# A nanobody against a helix-and-loop site on a phage protein

A methionine on a loop of the target, a phage protein, was the landmark of this site: it reached into the nanobody where the CDRs meet the framework. All structures and outcomes described here were computed, and none was measured in an experiment.

Target sequence: MSKENKVITLIVGENEITFEPNIVAYNSMINDMAMDNKVVPIVTYLRRIVQPASKSILDEWLKIPGAAMQIVEKVNAEYAPKLEIEIKN

Starting nanobody (VHH): EVQLVESGGGLVQPGRSLTLSCAASGSLSSLNAMGWYRQAPGKQRELVAAIFGSNTNYADSVKGRFTISRDNAKNSIYLQMNSLRPEDTALYYCARDRSIFSLEYYWGQGTQVTVSS

Computed backbone of the complex, before any changes:
Amino acid sequence: MSKENKVITLIVGENEITFEPNIVAYNSMINDMAMDNKVVPIVTYLRRIVQPASKSILDEWLKIPGAAMQIVEKVNAEYAPKLEIEIKN
Amino acid sequence: EVQLVESGGGLVQPGRSLTLSCAASGSLSSLNAMGWYRQAPGKQRELVAAIFGSNTNYADSVKGRFTISRDNAKNSIYLQMNSLRPEDTALYYCARDRSIFSLEYYWGQGTQVTVSS
Repeated sequence: MSKENKVITLIVGENEITFEPNIVAYNSMINDMAMDNKVVPIVTYLRRIVQPASKSILDEWLKIPGAAMQIVEKVNAEYAPKLEIEIKN
Repeated sequence: EVQLVESGGGLVQPGRSLTLSCAASGSLSSLNAMGWYRQAPGKQRELVAAIFGSNTNYADSVKGRFTISRDNAKNSIYLQMNSLRPEDTALYYCARDRSIFSLEYYWGQGTQVTVSS
């Protein structure tokens, strides 16, 4: 059985961009984020987890305002799905 | 959807303390960032303090005097404001991001803090 990290391929426009997220990179992004500082940590994360063959394609898309936020949302919908967490009363 | 209700504002003398509270309702996650912004007359709204998970950050002008805290059981954040100065006079807003990867916020209506003799 495969022991590799999850591979996530996005179709952005007519390009494929492939990512291999890992928990260390994800946690670093979360730890660096603040209410008024999200874009830089997110761009850093995406560049850390993109496969080498997709790096230049990602960099071109990252020139578009708002692209990082949209790309990371799709990656993390798969990699870091929302958990149902409740406070017991 | 998400409602933020601030309380605790008022008129206080310089050097005194005040605690602001913000109760959040609706669909909530412990991963959402919450914080306090303020806007003084003629100035832009500025971040005062924010909390994201266990991380806190503060504007330089309030470091050492203000403390943000979060009570997840009560869906609330607080701003303890010590050693208040006249330049802290502003309308204070509670804010919460719409999601962890969003730059859009929910805002409260604001609570006025006035520091004057």

Residues are numbered sequentially along each chain, not by an antibody scheme. That methionine, target Met35, lay among binder Ala33, Tyr37, Ala50 and Tyr105. Nearby, target Lys38 was held by CDR3, which also laid hydrophobic side chains against the target's helices, while CDR2 met target Ile30, Asn31 and Met33. Each variant was made from the best design so far, called the reference, and compared with it.

## The CDR2 aromatic and the CDR3 loop

The complex with the F52Y variant was predicted to be looser than with the reference, which was still the starting design. Binder Phe52, in CDR2, had rested against target Ile30 and Met33, and the tyrosine variant could not be placed reliably. Tyrosine adds only a hydroxyl, so the extra length or polarity probably suited this greasy patch poorly.

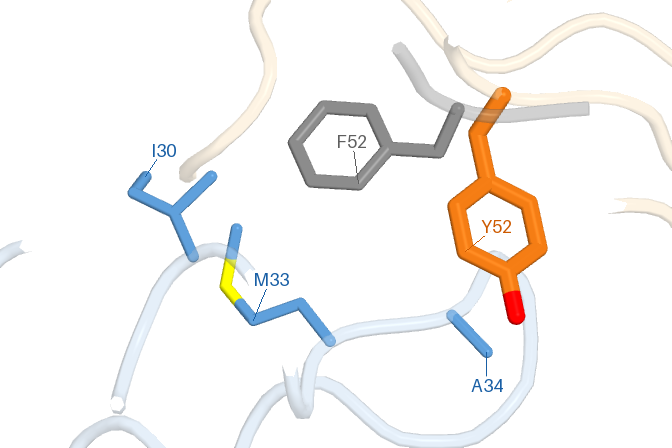
Close-up of F52Y, with the old side chain in gray, the new one in orange, and target Ile30, Met33 and Ala34 in blue. Only one of the repeated predictions is pictured each time, with dashes for its possible hydrogen bonds; only those that persist from model to model count as bonds in the text.

With D97R, binding was expected to fall sharply. Binder Asp97, in CDR3, had formed a salt bridge with target Lys38, and with arginine no trustworthy pose emerged. Reversing the charge would replace an attraction with a repulsion, which seems the simplest explanation.

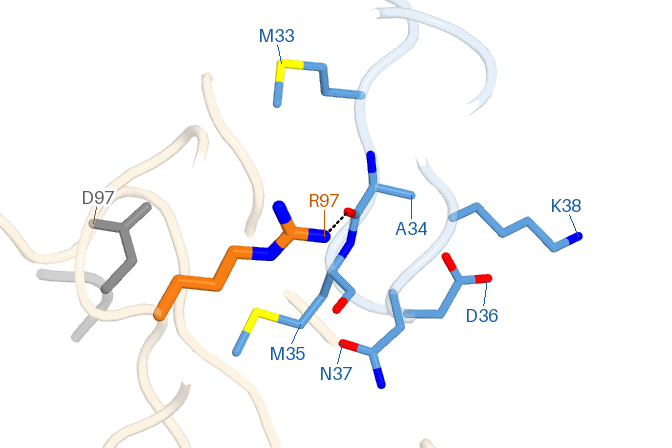
D97R with the target stretch from Met33 to Lys38.

I100W gave a much worse predicted binder. Ile100 of CDR3 had touched target Met33 with its side chain and hydrogen-bonded to target Lys38 through its backbone. The variant's binding mode was uncertain, but an indole may have been too bulky to fit without displacing that backbone.

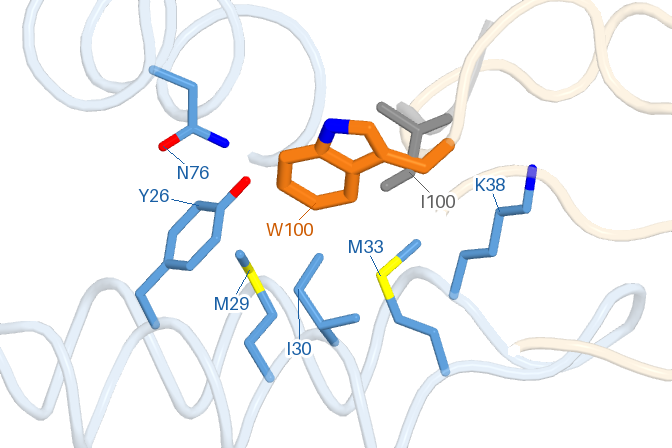
I100W with target Tyr26, Met29, Ile30, Met33, Lys38 and Asn76.

## The outer edge of CDR1

Following S27Y, the target was predicted to be bound less well than by the reference. Neither serine nor tyrosine at this CDR1 position made a lasting contact with the target, so the contacts did not explain the loss.

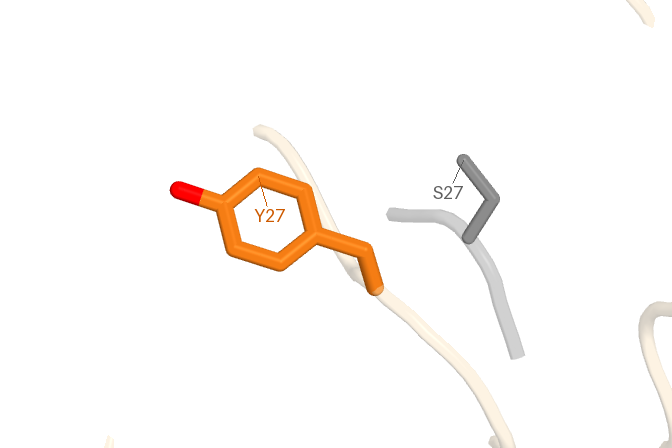
S27Y, with the old binder laid onto the new pose and no target residue near enough to draw.

## CDR2 and CDR3 against the helices

The modelled complex bearing N55D was far looser than that of the reference. Binder Asn55, in CDR2, had hydrogen-bonded to the backbone of target Asn31, whereas the aspartate variant had no well-defined pose. Aspartate keeps the shape of asparagine but cannot ordinarily donate a hydrogen bond, and its charge would be unwelcome beside a backbone carbonyl.

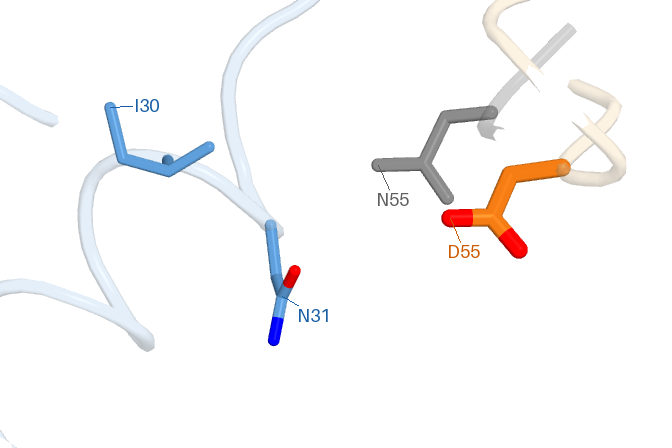
N55D beside target Ile30 and Asn31.

Once F101M was introduced, binding was expected to drop steeply. Phe101 of CDR3 had nestled among target Met29, Met33, Val72 and Asn76, bridging separate stretches of the chain. With methionine, the binder's placement became unreliable. Hydrophobicity alone was apparently insufficient, perhaps because a flexible chain cannot fill the space as a broad, rigid ring does.

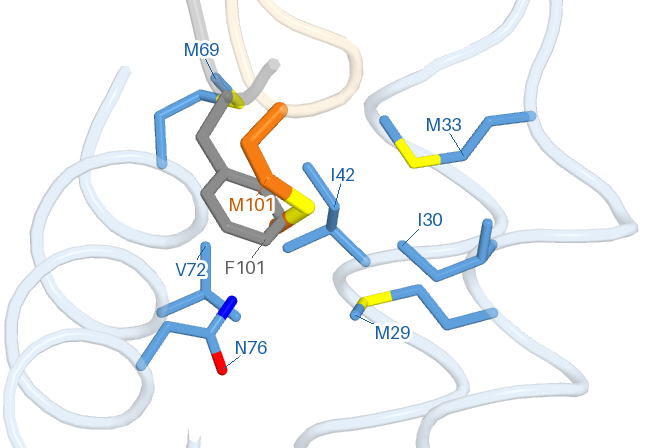
F101M among target Met29, Ile30, Met33, Ile42, Met69, Val72 and Asn76.

N55V made for a far poorer binder in the prediction. Valine has no polar group to replace the hydrogen bond from binder Asn55 to the backbone of target Asn31, and no convincing complex formed. Taken with N55D, this suggested that the position needed the amide itself.

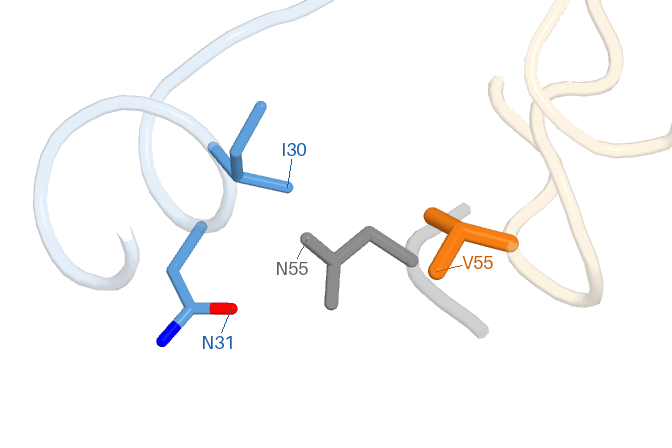
N55V beside target Ile30 and Asn31.

## Around target Met35 and Lys38

After G35M, the target was predicted to be held much more weakly. Binder Gly35, at the end of CDR1, had only grazed target Met35 (the shared number is a coincidence), and the variant's pose was unresolved. The absence of a side chain may have been what left room for the target's methionine.

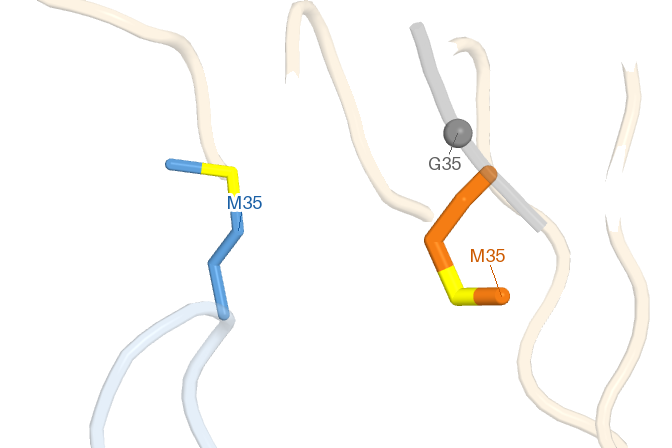
The binder mutation G35M next to target Met35.

The D97N complex was computed to be far looser than the reference complex. Asparagine is nearly the same size as binder Asp97 but cannot make its salt bridge to target Lys38, and the variant found no dependable pose. Since bulk could hardly be blamed here, the negative charge itself appeared to matter.

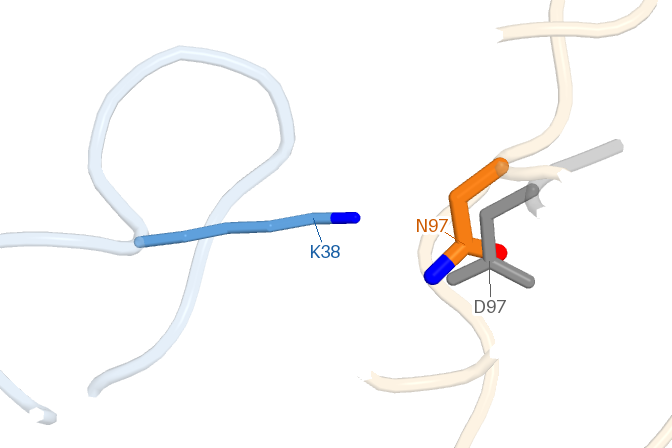
D97N with target Lys38.

With M34V, binding was expected to increase, and this variant became the reference. Binder residue 34, in CDR1, only brushed target Met35 both before and after. The gains appeared in CDR2, where Phe52 now lay against target Ala34 and Asn55 added a hydrogen bond to the backbone of target Met33. Position 34 usually points into a nanobody's core, so a smaller side chain may have let the neighbouring loops settle differently.

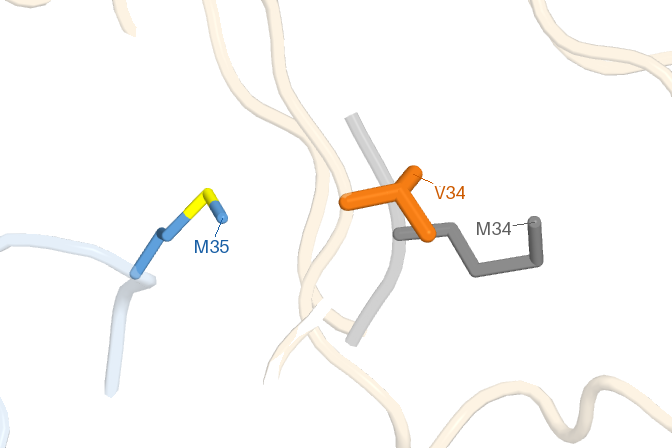
M34V near target Met35.

## The patch at target Ile30 and Met33

L31I, made with Val34 in place, gave a worse predicted binder and was not kept. Leu31 of CDR1 had made glancing contact with target Ile30, and isoleucine kept no consistent contact at all. Branching closer to the backbone may have shortened its reach, although so light a contact offers only a tentative explanation.

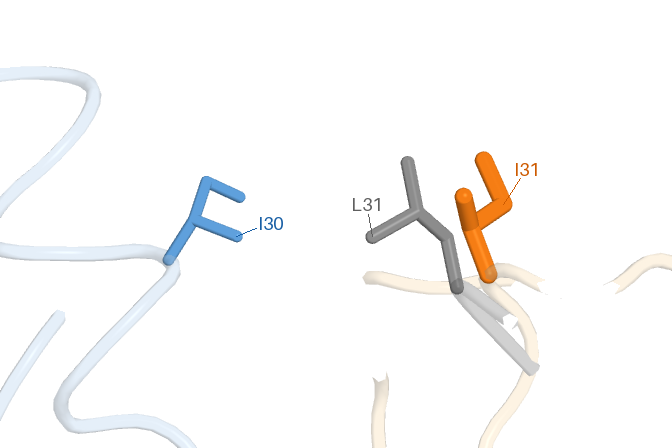
L31I near target Ile30.

Following I100L, the target was predicted to be bound better, and Leu100 joined Val34 in the reference. In the Val34 design, binder Ile100 had shown only its backbone hydrogen bond to target Lys38. Leucine kept that bond and also fitted against target Ile30 and Met33. Elsewhere, binder Phe52 lost its contact with target Ala34, and binder Asn57 lost a hydrogen bond to target Asp36. The improved hydrophobic fit, achieved without tryptophan's bulk, presumably outweighed those losses.

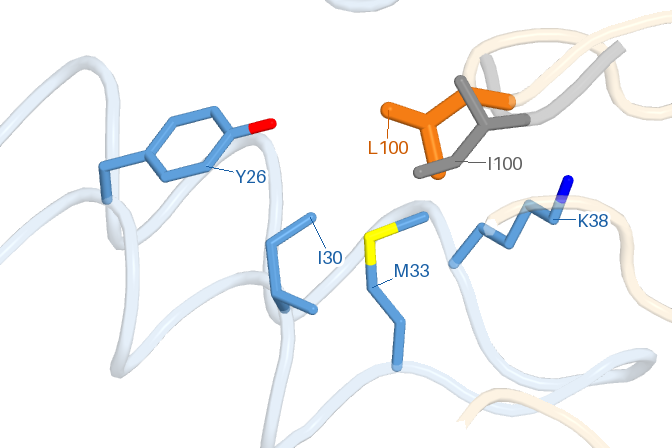
I100L with target Tyr26, Ile30, Met33 and Lys38.

The complex bearing F52W was modelled as much looser than that of the new reference. Binder Phe52 had covered target Ile30 and Met33, and with tryptophan the binder could not be positioned with any certainty. Together with F52Y, this pointed to a space that accommodated a phenyl ring and little more.

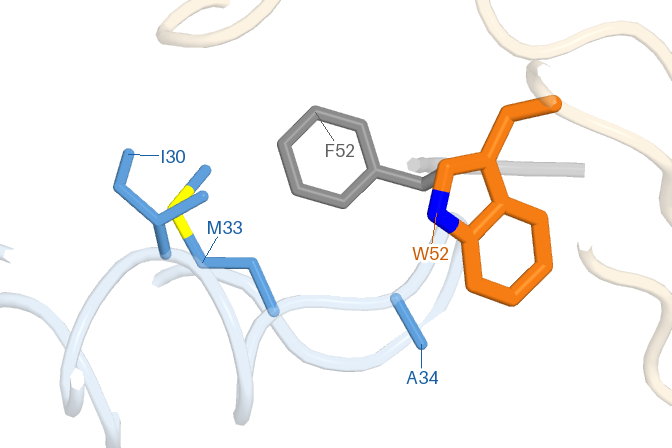
F52W against target Ile30, Met33 and Ala34.

## The flanks of CDR3

With D97G, binding was expected to decrease greatly. Glycine removed the binder carboxylate that had paired with target Lys38, and no clear pose remained. Added loop flexibility may have contributed, but the common feature of arginine, asparagine and glycine here was the missing negative charge.

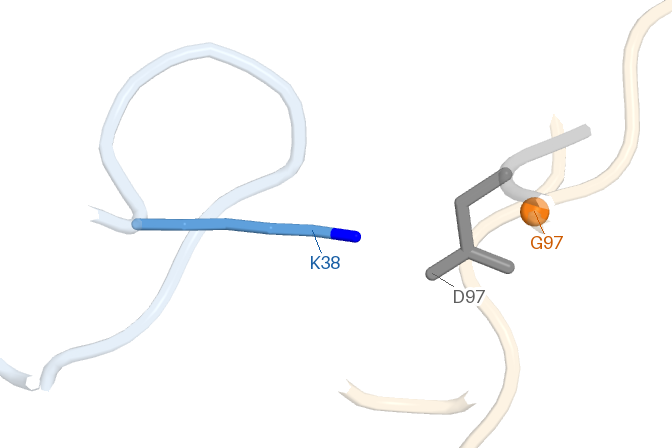
D97G with target Lys38.

A95V brought essentially no change in predicted binding, and the reference kept alanine. At the base of CDR3, Ala95 had scarcely reached target Met35. Valine made fuller contact, but binder Tyr37 lost its own contact with the same methionine, so the gain and loss plausibly cancelled.

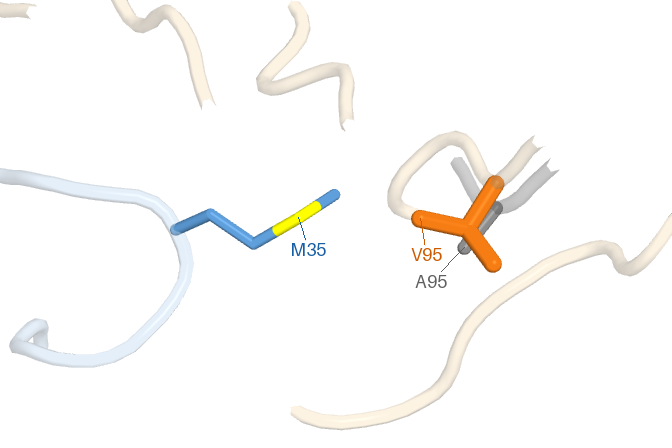
A95V next to target Met35.

After L103W, the target was predicted to be bound far less well. Leu103 of CDR3 had been tucked against target Lys38, Val39 and Met69, and the tryptophan variant gave no credible arrangement. The larger ring system probably crowded this space and may have disturbed the loop's hold on the lysine.

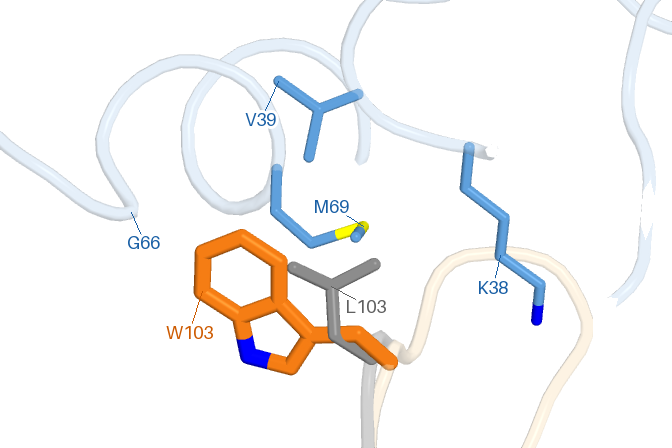
L103W among target Lys38, Val39, Gly66 and Met69.

## The target loop at Met35 and Asp36

The G35D complex was predicted to be far looser than the reference complex. Binder Gly35 had sat just within reach of target Met35, and the aspartate variant could not be placed with confidence. A charge would be costly to bury beside a methionine, but the similar result with G35M suggested that lack of room was the shared problem.

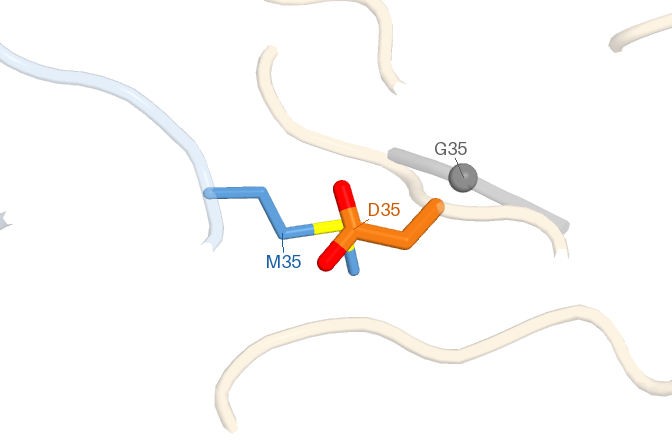
G35D, with the variant laid onto the earlier design's pose, beside target Met35.

With N57E, binding was expected to stay about level, so the reference was unchanged. Asn57 of CDR2 had been only marginally in touch with target Asp36, and glutamate put a like charge close to it. The lack of a clear penalty may mean that this rim was exposed enough for solvent to soften the repulsion.

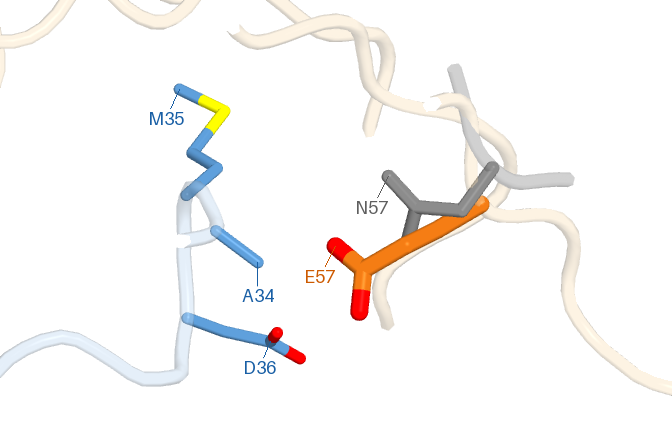
N57E with target Ala34, Met35 and Asp36.

V34Y yielded a much weaker predicted binder, and valine was retained. Either side chain merely skimmed target Met35, and the differences lay elsewhere. Binder Asn55 lost its hydrogen bond to the backbone of target Met33, and binder Phe101 left target Val72 and Asn76. New packing of binder Phe101 against target Ile30, and of binder Asp97 against target Lys38, did not compensate. A large ring in the nanobody's core probably shifted both CDR2 and CDR3.

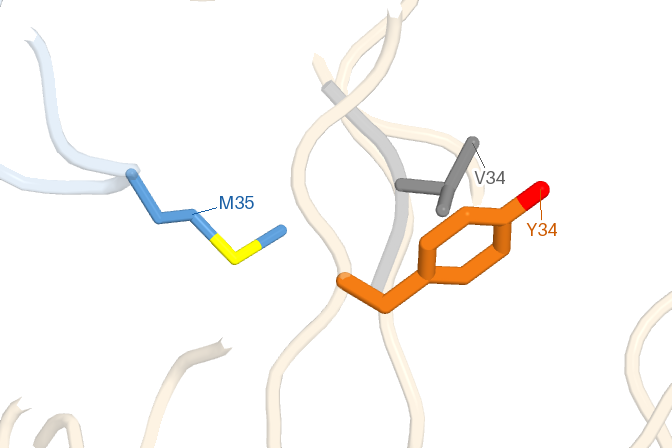
V34Y near target Met35.

## The whole interface

The best design overall was M34V/I100L, predicted to bind far better than the starting nanobody. Its interface was modelled with moderate confidence.

Final sequence: EVQLVESGGGLVQPGRSLTLSCAASGSLSSLNAVGWYRQAPGKQRELVAAIFGSNTNYADSVKGRFTISRDNAKNSIYLQMNSLRPEDTALYYCARDRSLFSLEYYWGQGTQVTVSS

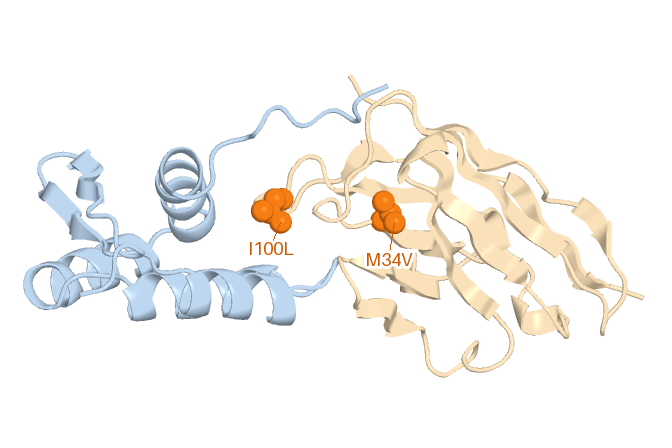
The final complex, with the target in pale blue, the binder in pale orange, and the side chains changed by M34V/I100L as orange spheres.

The predictions favored a binder that gave target Lys38 a negative partner at Asp97, supported by backbone hydrogen bonds from binder Ser99, Leu100 and Ser102. For target Met35, they favored a pocket lined by binder Ala33, Tyr37, Ala50 and Tyr105, with glycine at binder position 35 apparently keeping it open. Along the backbone of target Asn31 and Met33, they preferred the neutral amide of binder Asn55.

On the hydrophobic surface, shape seemed to count for more than size. The favored binder residues were Phe52 and Leu100 over target Ile30 and Met33, Leu31 beside target Ile30, Phe101 between the helices, and Leu103 against target Val39 and Met69. Behind these contacts, a compact valine did best at binder position 34, while valine at 95 and glutamate at 57 were tolerated without benefit.

The changes to avoid in the binder, by these predictions, were losing the charge at 97, the amide at 55 or the ring at 101, filling the space at 35, and introducing tyrosine at 27, 34 or 52 or tryptophan at 52, 100 or 103.